# Side-chain edits in a nanobody designed against a Bacteroides protein

The target was the large polyvalent protein-associated domain-containing protein from Bacteroides.

Target sequence, possibly a single domain: MKKEQIDWQAYRKELLSSLSNERLWSLGCPSGENFHLENIADLEDEIAAIDRGDFDMILEKHEEFPELFDDCLLSDSDFPTTISNNPGEN

Starting nanobody, numbered sequentially rather than by an antibody scheme: QVQLVESGGGLVQVGGSLRLSCVVSGSFSSRARMGWYRQAPGKRREMVADINGDGNAGYAGSVKGRFTISRDNAKKTSYLQMNNVKPEDTGVYYCRLSLSREYWGQGTQVTVSS

This is the structural model for those sequences.
């Protein structure tokens, strides 16, 4: 997976969503608190890596699971090369 | 795209047993954590059980000794064996896959009847 193909702000948004959930469950379940704290730390590390531009750390961490980014990819529709359809012999 | 599909939910009598399954479609990392959460009407979703990539499991106190989580990485599947079920086990059970970000299934209803 090439880092130029990934919408890193979309991926960051997914990490923030997971972080919010981990923090919520950490507050509501003291017996699981240490478990959630590890997840929180991992998420914060990746968010910080995005913010400093260290995308290679994230790609190396997840090299065996490239589908992690499947819904966070840049596409040709994000970079349109043509004007709106003009269907007529006008 | 990663998708999780739960199955095995339904009606079970108090003291009975039920086995839930969660199959991951797409690529699957053995490092991912797999877990089960549940939600009853009017309550927050709570963790039930979790299992890490090394096979170490954790349980909520309310289910410890009654429920067992396991995983089969070759089948991309986690299992929740529910034994000696109680009325308070009623709810929608959600599978969770976590590898930095999280993925959720749609949920499967478990109803414990007396």
């Amino acid at each position: 997976m090439k880092k130029e193909q990934i919408d890193w702000q979309a991926y960051r948004k997914e990490l923030l969503s997971s972080l919010s959930n981990e923090r919520l469950w950490s507050l509501g379940c003291p017996s699981g608190e240490n478990f959630h704290l590890e997840n929180i730390a991992d998420l914060e590390d990746e968010i910080a890596a995005i913010d400093r531009g260290d995308f290679d750390m994230i790609l190396e961490k997840h090299e065996e699971f490239p589908e992690l980014f499947d819904d966070c990819l840049l596409s040709d529709s994000d970079f349109p090369t043509t004007i709106s359809n003009n269907p007529g012999e006008n | 795209q990663v998708q999780l599909v739960e199955s095995g939910g339904g009606l079970v009598q108090v003291g009975g047993s039920l086995r839930l399954s969660c199959v991951v479609s797409g690529s699957f990392s053995s490092r991912a954590r797999m877990g089960w959460y549940r939600q009853a009407p009017g309550k927050r979703r709570e963790m039930v059980a979790d299992i890490n990539g090394d096979g170490n499991a954790g349980y909520a106190g309310s289910v410890k000794g009654r429920f067992t989580i396991s995983r089969d990485n070759a089948k991309k599947t986690s299992y929740l064996q529910m034994n000696n079920v109680k009325p308070e086990d009623t709810g929608v059970y959600y599978c969770r896959l976590s590898l930095s970000r999280e993925y959720w299934g749609q949920g499967t209803q478990v109803t414990v009847s007396s």

All structures and outcomes were computed, and none was checked experimentally.

## Round 1

The starting binder received two edits: R to N at position 33 (CDR1) and G to A at position 58 (CDR2). R33 had rested against target F35 and N39, while G58 had no lasting contact. The substitutions enhanced predicted affinity, and this design became the running best.

N33 hydrogen-bonded to target N39, A58 and N52 met target F35, and D50 gained a hydrogen bond to target H36. The binder may have fitted more closely around F35, although neither edit could be credited alone.

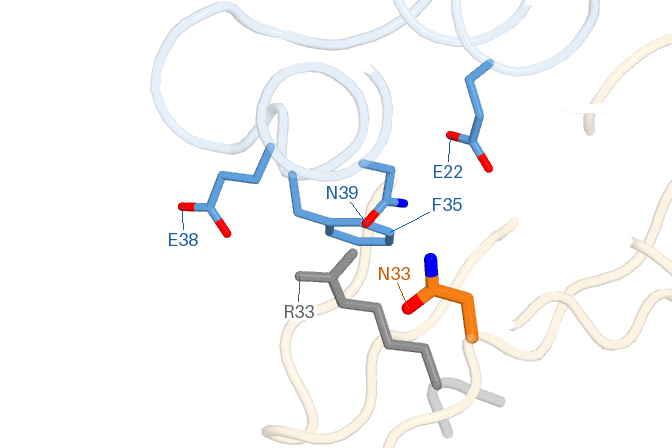
R to N at position 33, with the old side chain gray, the new one orange, and target E22, F35, E38 and N39 blue. Only one of the repeated predictions is pictured each time, with dashes for its possible hydrogen bonds; a bond that most other predictions lack is treated as absent in the text.

## Round 2

N to D at position 52 (CDR2) was combined with Y to F at position 103 (CDR3). N52 had contacted target F35, and Y103 had grazed target E67 and L68. Following these edits, predicted binding was essentially unaltered, and the running best was kept.

D52 stayed against target F35, and F103 lay against target L68. The tyrosine hydroxyl therefore appeared dispensable.

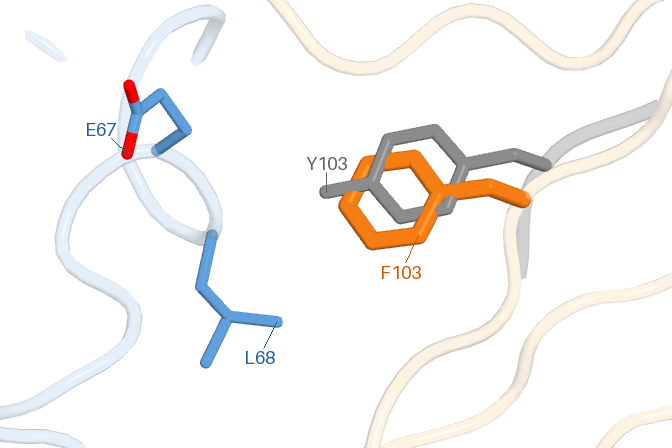
Y to F at position 103, with target E67 and L68.

## Round 3

The edit was D to K at position 50 (CDR2), where aspartate had touched target F35 and hydrogen-bonded to target H36. Were the binder to take on this edit, the predicted result would be a large loss of binding, and it was not retained.

K50 still touched target F35 and bonded to its backbone, but the H36 bond was gone. A long, positive side chain was probably a poor substitute for a short hydrogen-bond acceptor.

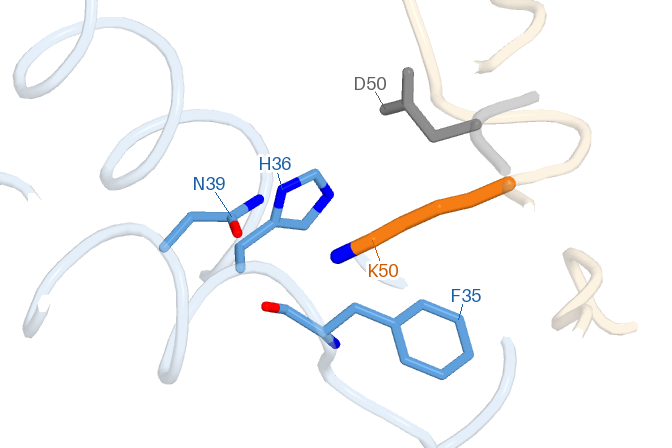
D to K at position 50, with target F35, H36 and N39.

## Round 4

N to R at position 33 accompanied E to D at position 102 (CDR3). N33 had hydrogen-bonded to target N39, and E102 to target N21 and, through its backbone, S18. The computed effect on binding was roughly null, so the running best stood.

R33 kept the N39 bond and formed salt bridges with target E38 and D42. D102 lost the glutamate's hydrogen bonds and sat near the like charge of target E22. Gains and losses may have offset each other.

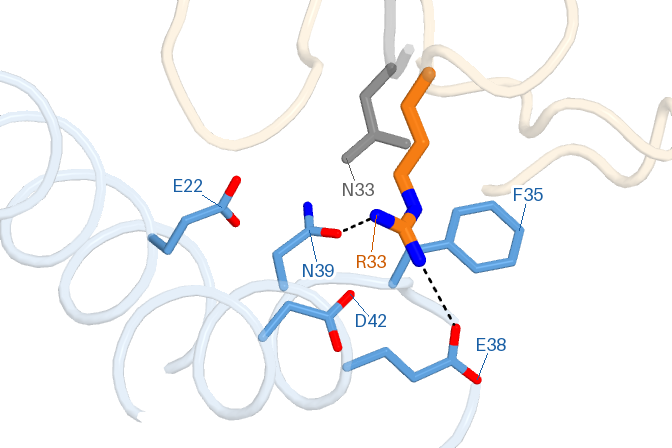
N to R at position 33, with target E38, N39 and D42.

## Round 5

Y to D at position 103 replaced a ring that had only brushed target E67 and L68. With this edit made, binding was expected to be far poorer, and it was discarded.

The variant could not be placed reliably on the target, leaving no contacts to interpret. Loss of the ring and repulsion from acidic target E67 and D71 were plausible causes.

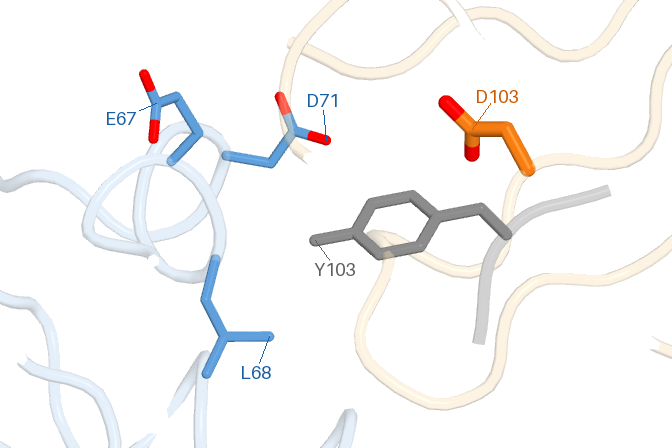
Y to D at position 103, overlaid on the earlier design's pose, with target E67, L68 and D71.

## Round 6

N to K at position 33 was paired with R to P at position 101 (CDR3). N33 had bonded to target N39. R101 had formed salt bridges with target E14 and D71, contacted Y11, E14 and L68, and bonded to the L68 backbone. The pair left the nanobody a far weaker predicted binder and was dropped.

No dependable binding arrangement emerged. Proline removed the positive charge and may have distorted CDR3, although a contribution from K33 could not be excluded.

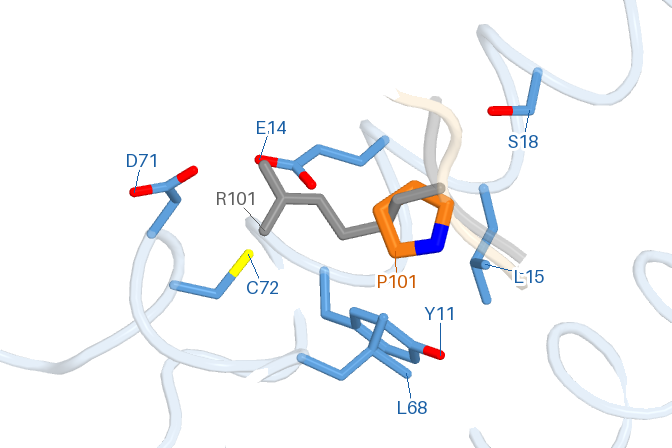
R to P at position 101, with target Y11, E14, L68 and D71.

## Round 7

R to K at position 31 (CDR1) changed a residue that had hydrogen-bonded to the backbone of target K61. The substitution was about neutral for predicted affinity and was not carried forward.

K31 made no persistent target contact, suggesting that this particular hydrogen bond contributed little.

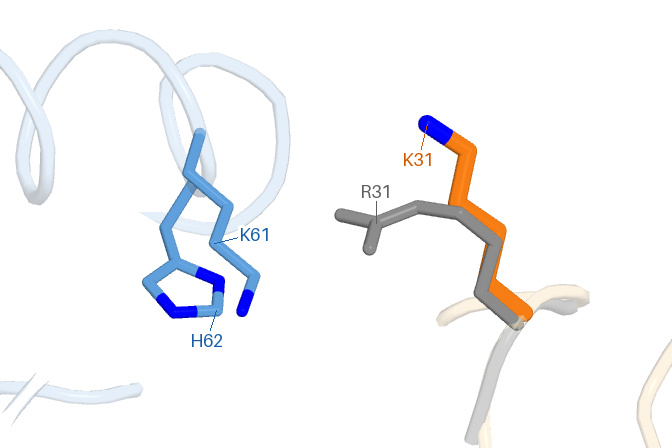
R to K at position 31, with target K61 and H62.

## Round 8

E to L at position 102 replaced the glutamate that had bonded to target S18 and N21. Following the edit, modelled binding was largely unaltered, and the running best remained.

L102 preserved the backbone bond to target S18 and lay against S18 and E22, but lost the N21 bond. Nonpolar contact and removal of a charge near an acidic target residue may have compensated.

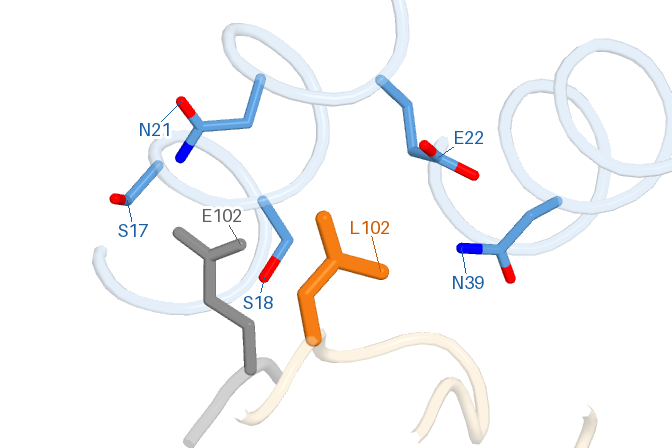
E to L at position 102, with target S18, N21 and E22.

## Round 9

The edits were N to D at position 56 (CDR2) and S to H at position 100 (CDR3). N56 had skimmed target F35, while S100 had hydrogen-bonded to target E46 and H62 and, through its backbone, S18. Taking on both edits resulted in a large predicted loss of binding, and neither was kept.

D56 remained peripheral. H100 retained the serine's bonding partners and pressed against target L15, L43 and H62, but binder R101 no longer packed against target Y11 and L68. The bulkier ring may have displaced its neighbor, though the edits were not separated.

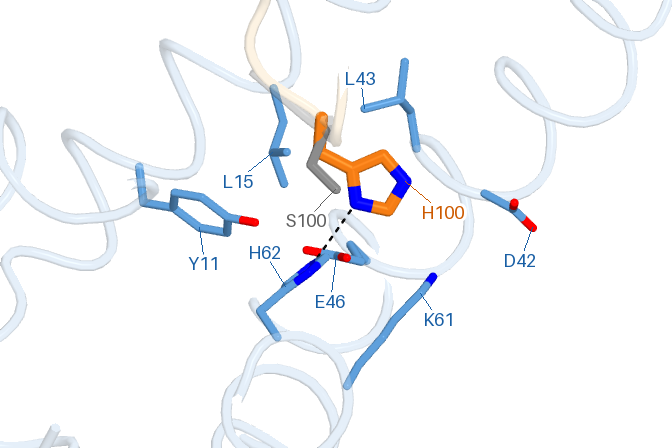
S to H at position 100, with target L15, L43, E46 and H62.

## Round 10

S to R at position 100 changed only the serine that had bonded to target S18, E46 and H62. Its computed effect on binding was strongly unfavorable, so serine stayed.

R100 kept the backbone bond and reached target L68, but lost the bonds to E46 and H62. Binder R101 again lost packing against target Y11 and L68, consistent with a site too confined for a large side chain.

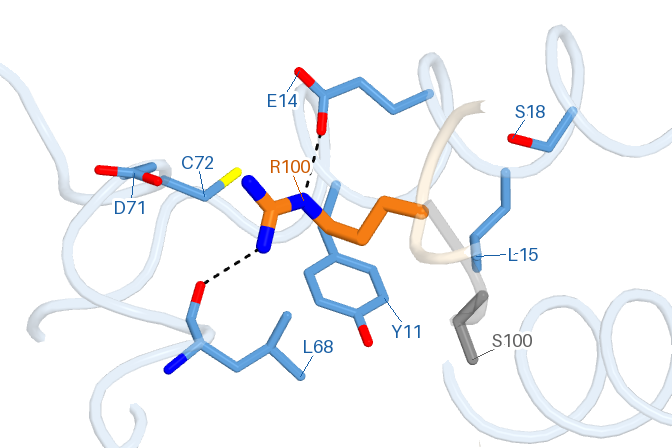
S to R at position 100, with target Y11, S18 and L68.

## Round 11

L to A at position 99 (CDR3) shortened a side chain that had rested on target F65. With this edit made, binding was expected to be comparable, and the running best was unchanged.

A99 still touched target F65, and binder Y103 gained contact with the same ring. The full length of leucine was apparently unnecessary.

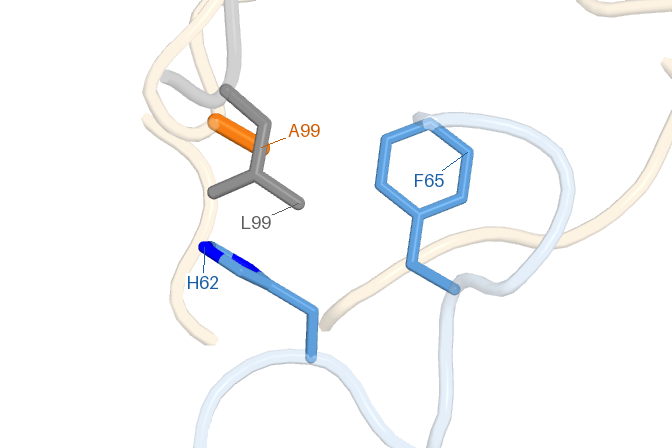
L to A at position 99, with target H62 and F65.

## Round 12

Y to E at position 103 replaced the tyrosine lying loosely beside target E67 and L68. The edit left the nanobody a much weaker predicted binder and was set aside.

E103 found no stable partner, and the binder shifted, with V2 and S27 leaving target F65 and S27 losing its bond to target E67. Together with rounds 2 and 5, this suggested that an aromatic ring suited this acidic neighborhood far better than a carboxylate.

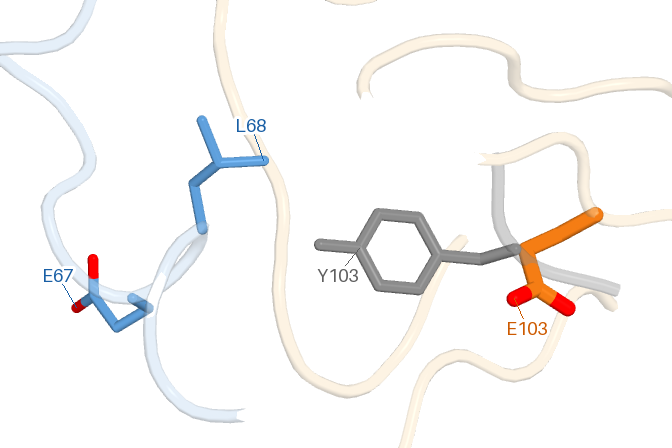
Y to E at position 103, with target E67 and L68.

## Round 13

S to I at position 27 (CDR1) was combined with R to Y at position 101. S27 had touched target F65 and E67 and hydrogen-bonded to E67. R101 had engaged target Y11, E14, L68 and D71. The substitutions sharply reduced predicted affinity and were not retained.

I27 contacted target F65, E67 and L68 without the hydrogen bond. Y101 lay against target Y11 and E14, but lacked both salt bridges and the L68 backbone bond. Packing probably could not replace these polar interactions, although each edit's share was unresolved.

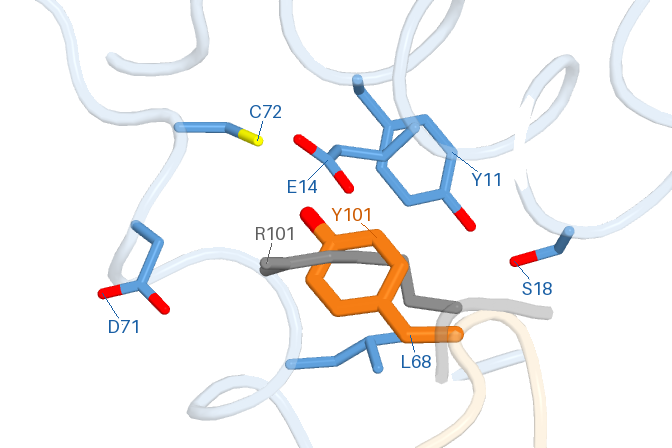
R to Y at position 101, with target Y11, E14, L68 and D71.

## Round 14

R to K at position 31 accompanied A to G at position 58. R31 had bonded to the backbone of target K61, and A58 had rested on target F35. Following these edits, predicted binding was about the same, and the running best stood.

K31 now formed a salt bridge with target E64, while G58 only grazed F35. Since K31 alone had been neutral, the alanine methyl group seemed to contribute little by itself.

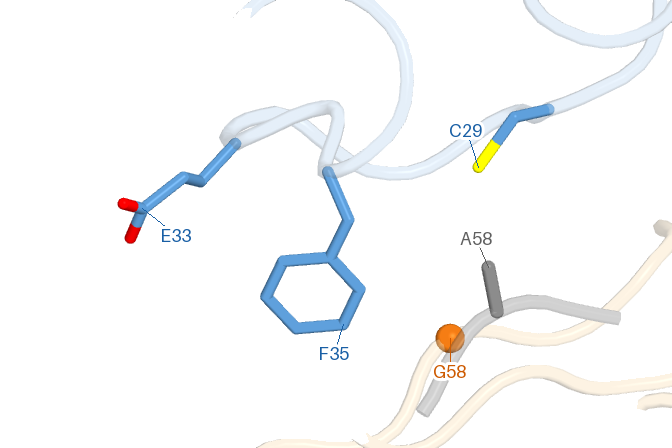
A to G at position 58, with target C29, E33 and F35.

## Round 15

R to Y at position 96 (CDR3) replaced an arginine salt-bridged to target E22. Were the binder to adopt this edit, a large loss of binding would be expected, so it was dropped.

Y96 contacted and hydrogen-bonded to target W25, but the salt bridge disappeared, as did the bond from binder D50 to target H36. Charge pairing with E22 was probably worth more than the new aromatic contact.

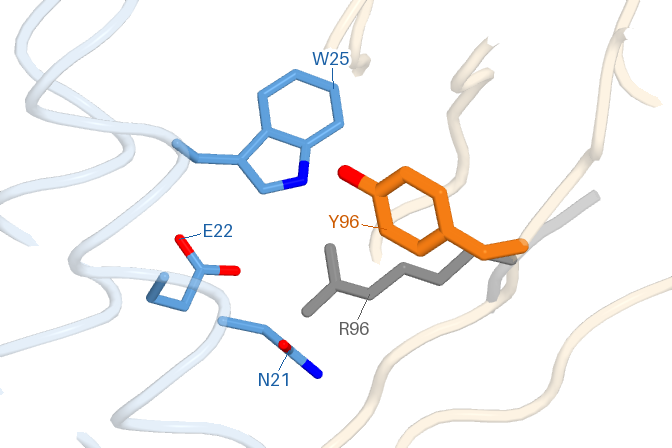
R to Y at position 96, with target N21, E22 and W25.

## Round 16

S to F at position 98 (CDR3) changed a serine that had scarcely reached target E22. The computed effect on binding was favorable, and the variant became the running best.

F98 nestled against target E22, N39 and L43. Elsewhere, binder Y37 gained a hydrogen bond to target H36, and A58 met target E33. The ring likely filled space between target helices that serine had left open.

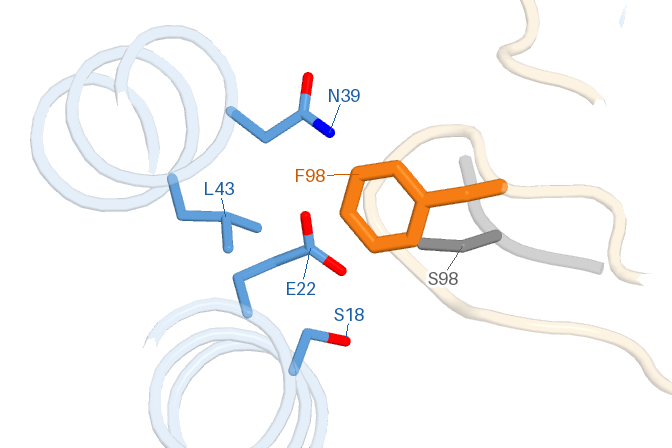
S to F at position 98, with target S18, E22, N39 and L43.

## Round 17

R to D at position 31, made in the F98 design, replaced the arginine bonded to the backbone of target K61. With this edit made, binding was predicted to be poorer, and arginine was kept.

D31 had no lasting contact, and binder V2, R45 and M47 lost packing against target F65, W25 and C29, respectively. Lysine had given up the same backbone bond without penalty, so repulsion from acidic target residues such as E64 seemed the likelier cause.

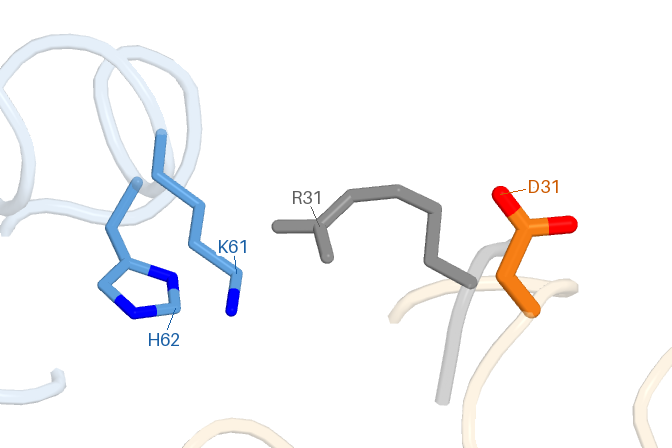
R to D at position 31, with target K61 and H62.

## Round 18

Y to F at position 59 (CDR2) removed the hydroxyl from a residue in marginal contact with target P30 and E33. It left the nanobody an about equally good predicted binder and was not adopted.

F59 touched the same residues just as lightly, consistent with a position at the interface's edge.

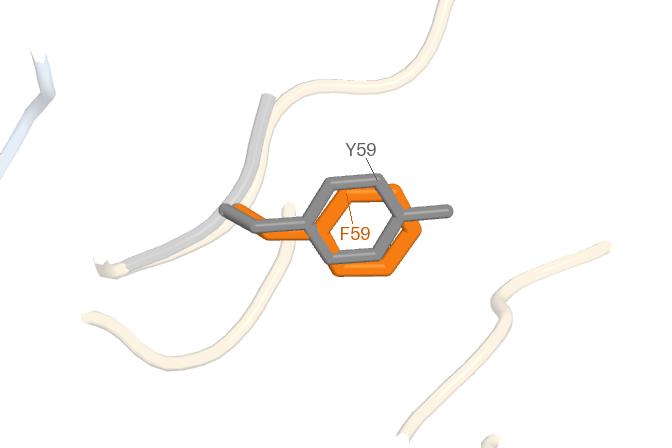
Y to F at position 59, with no target residue near enough to be drawn.

## Round 19

F to Y at position 28 (CDR1) was paired with S to G at position 100. F28 had brushed target F65, while S100 had bonded to target S18, E46 and H62 and touched L68. The substitutions greatly reduced predicted affinity and were discarded.

Y28 remained marginal. G100 lost the hydrogen bonds and only skimmed target Y11, L15, L43 and H62. The missing hydroxyl and a more flexible loop were plausible causes, although an effect of Y28 was not ruled out.

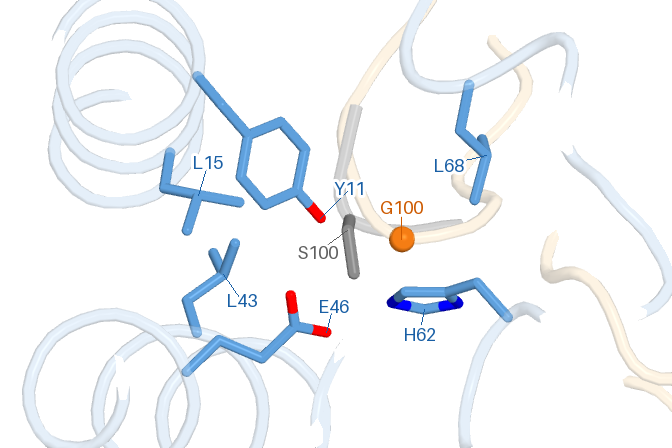
S to G at position 100, with target Y11, L15, L43, E46 and H62.

## Final design and target preferences

The best design came from round 16 and carried R to N at position 33, G to A at position 58 and S to F at position 98. It was predicted to bind far better than the starting nanobody, with moderate confidence in the modelled interface.

Final sequence: QVQLVESGGGLVQVGGSLRLSCVVSGSFSSRANMGWYRQAPGKRREMVADINGDGNAAYAGSVKGRFTISRDNAKKTSYLQMNNVKPEDTGVYYCRLFLSREYWGQGTQVTVSS

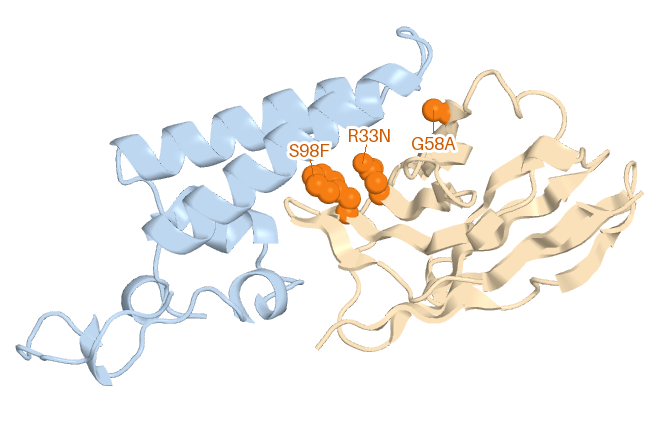
The final complex, with the target pale blue, the binder pale orange and side chains differing from the start shown as orange spheres.

The predictions favored a CDR3 that matched the target's acidic helices in charge and shape. Arginine at binder position 96 paired with target E22, and arginine at 101 with target E14 and D71, although 101 was only edited alongside other positions. Position 98 benefited from a large nonpolar ring reaching target L43, position 100 was best served by a small, hydrogen-bonding serine, and position 103 suited an aromatic residue.

Beyond CDR3, the predictions favored aspartate at 50 facing target H36 and a positive residue at 31. Binder N33 and A58 helped as a pair near target F35 and N39, while framework Y37, R45 and W104, never edited, covered target W25. Binder positions 52, 59, 99 and 102 tolerated the replacements tried. The changes to avoid, according to these predictions, were acids at 31 or 103, lysine at 50, bulky residues or probably glycine at 100, and loss of the arginine at 96 or probably 101.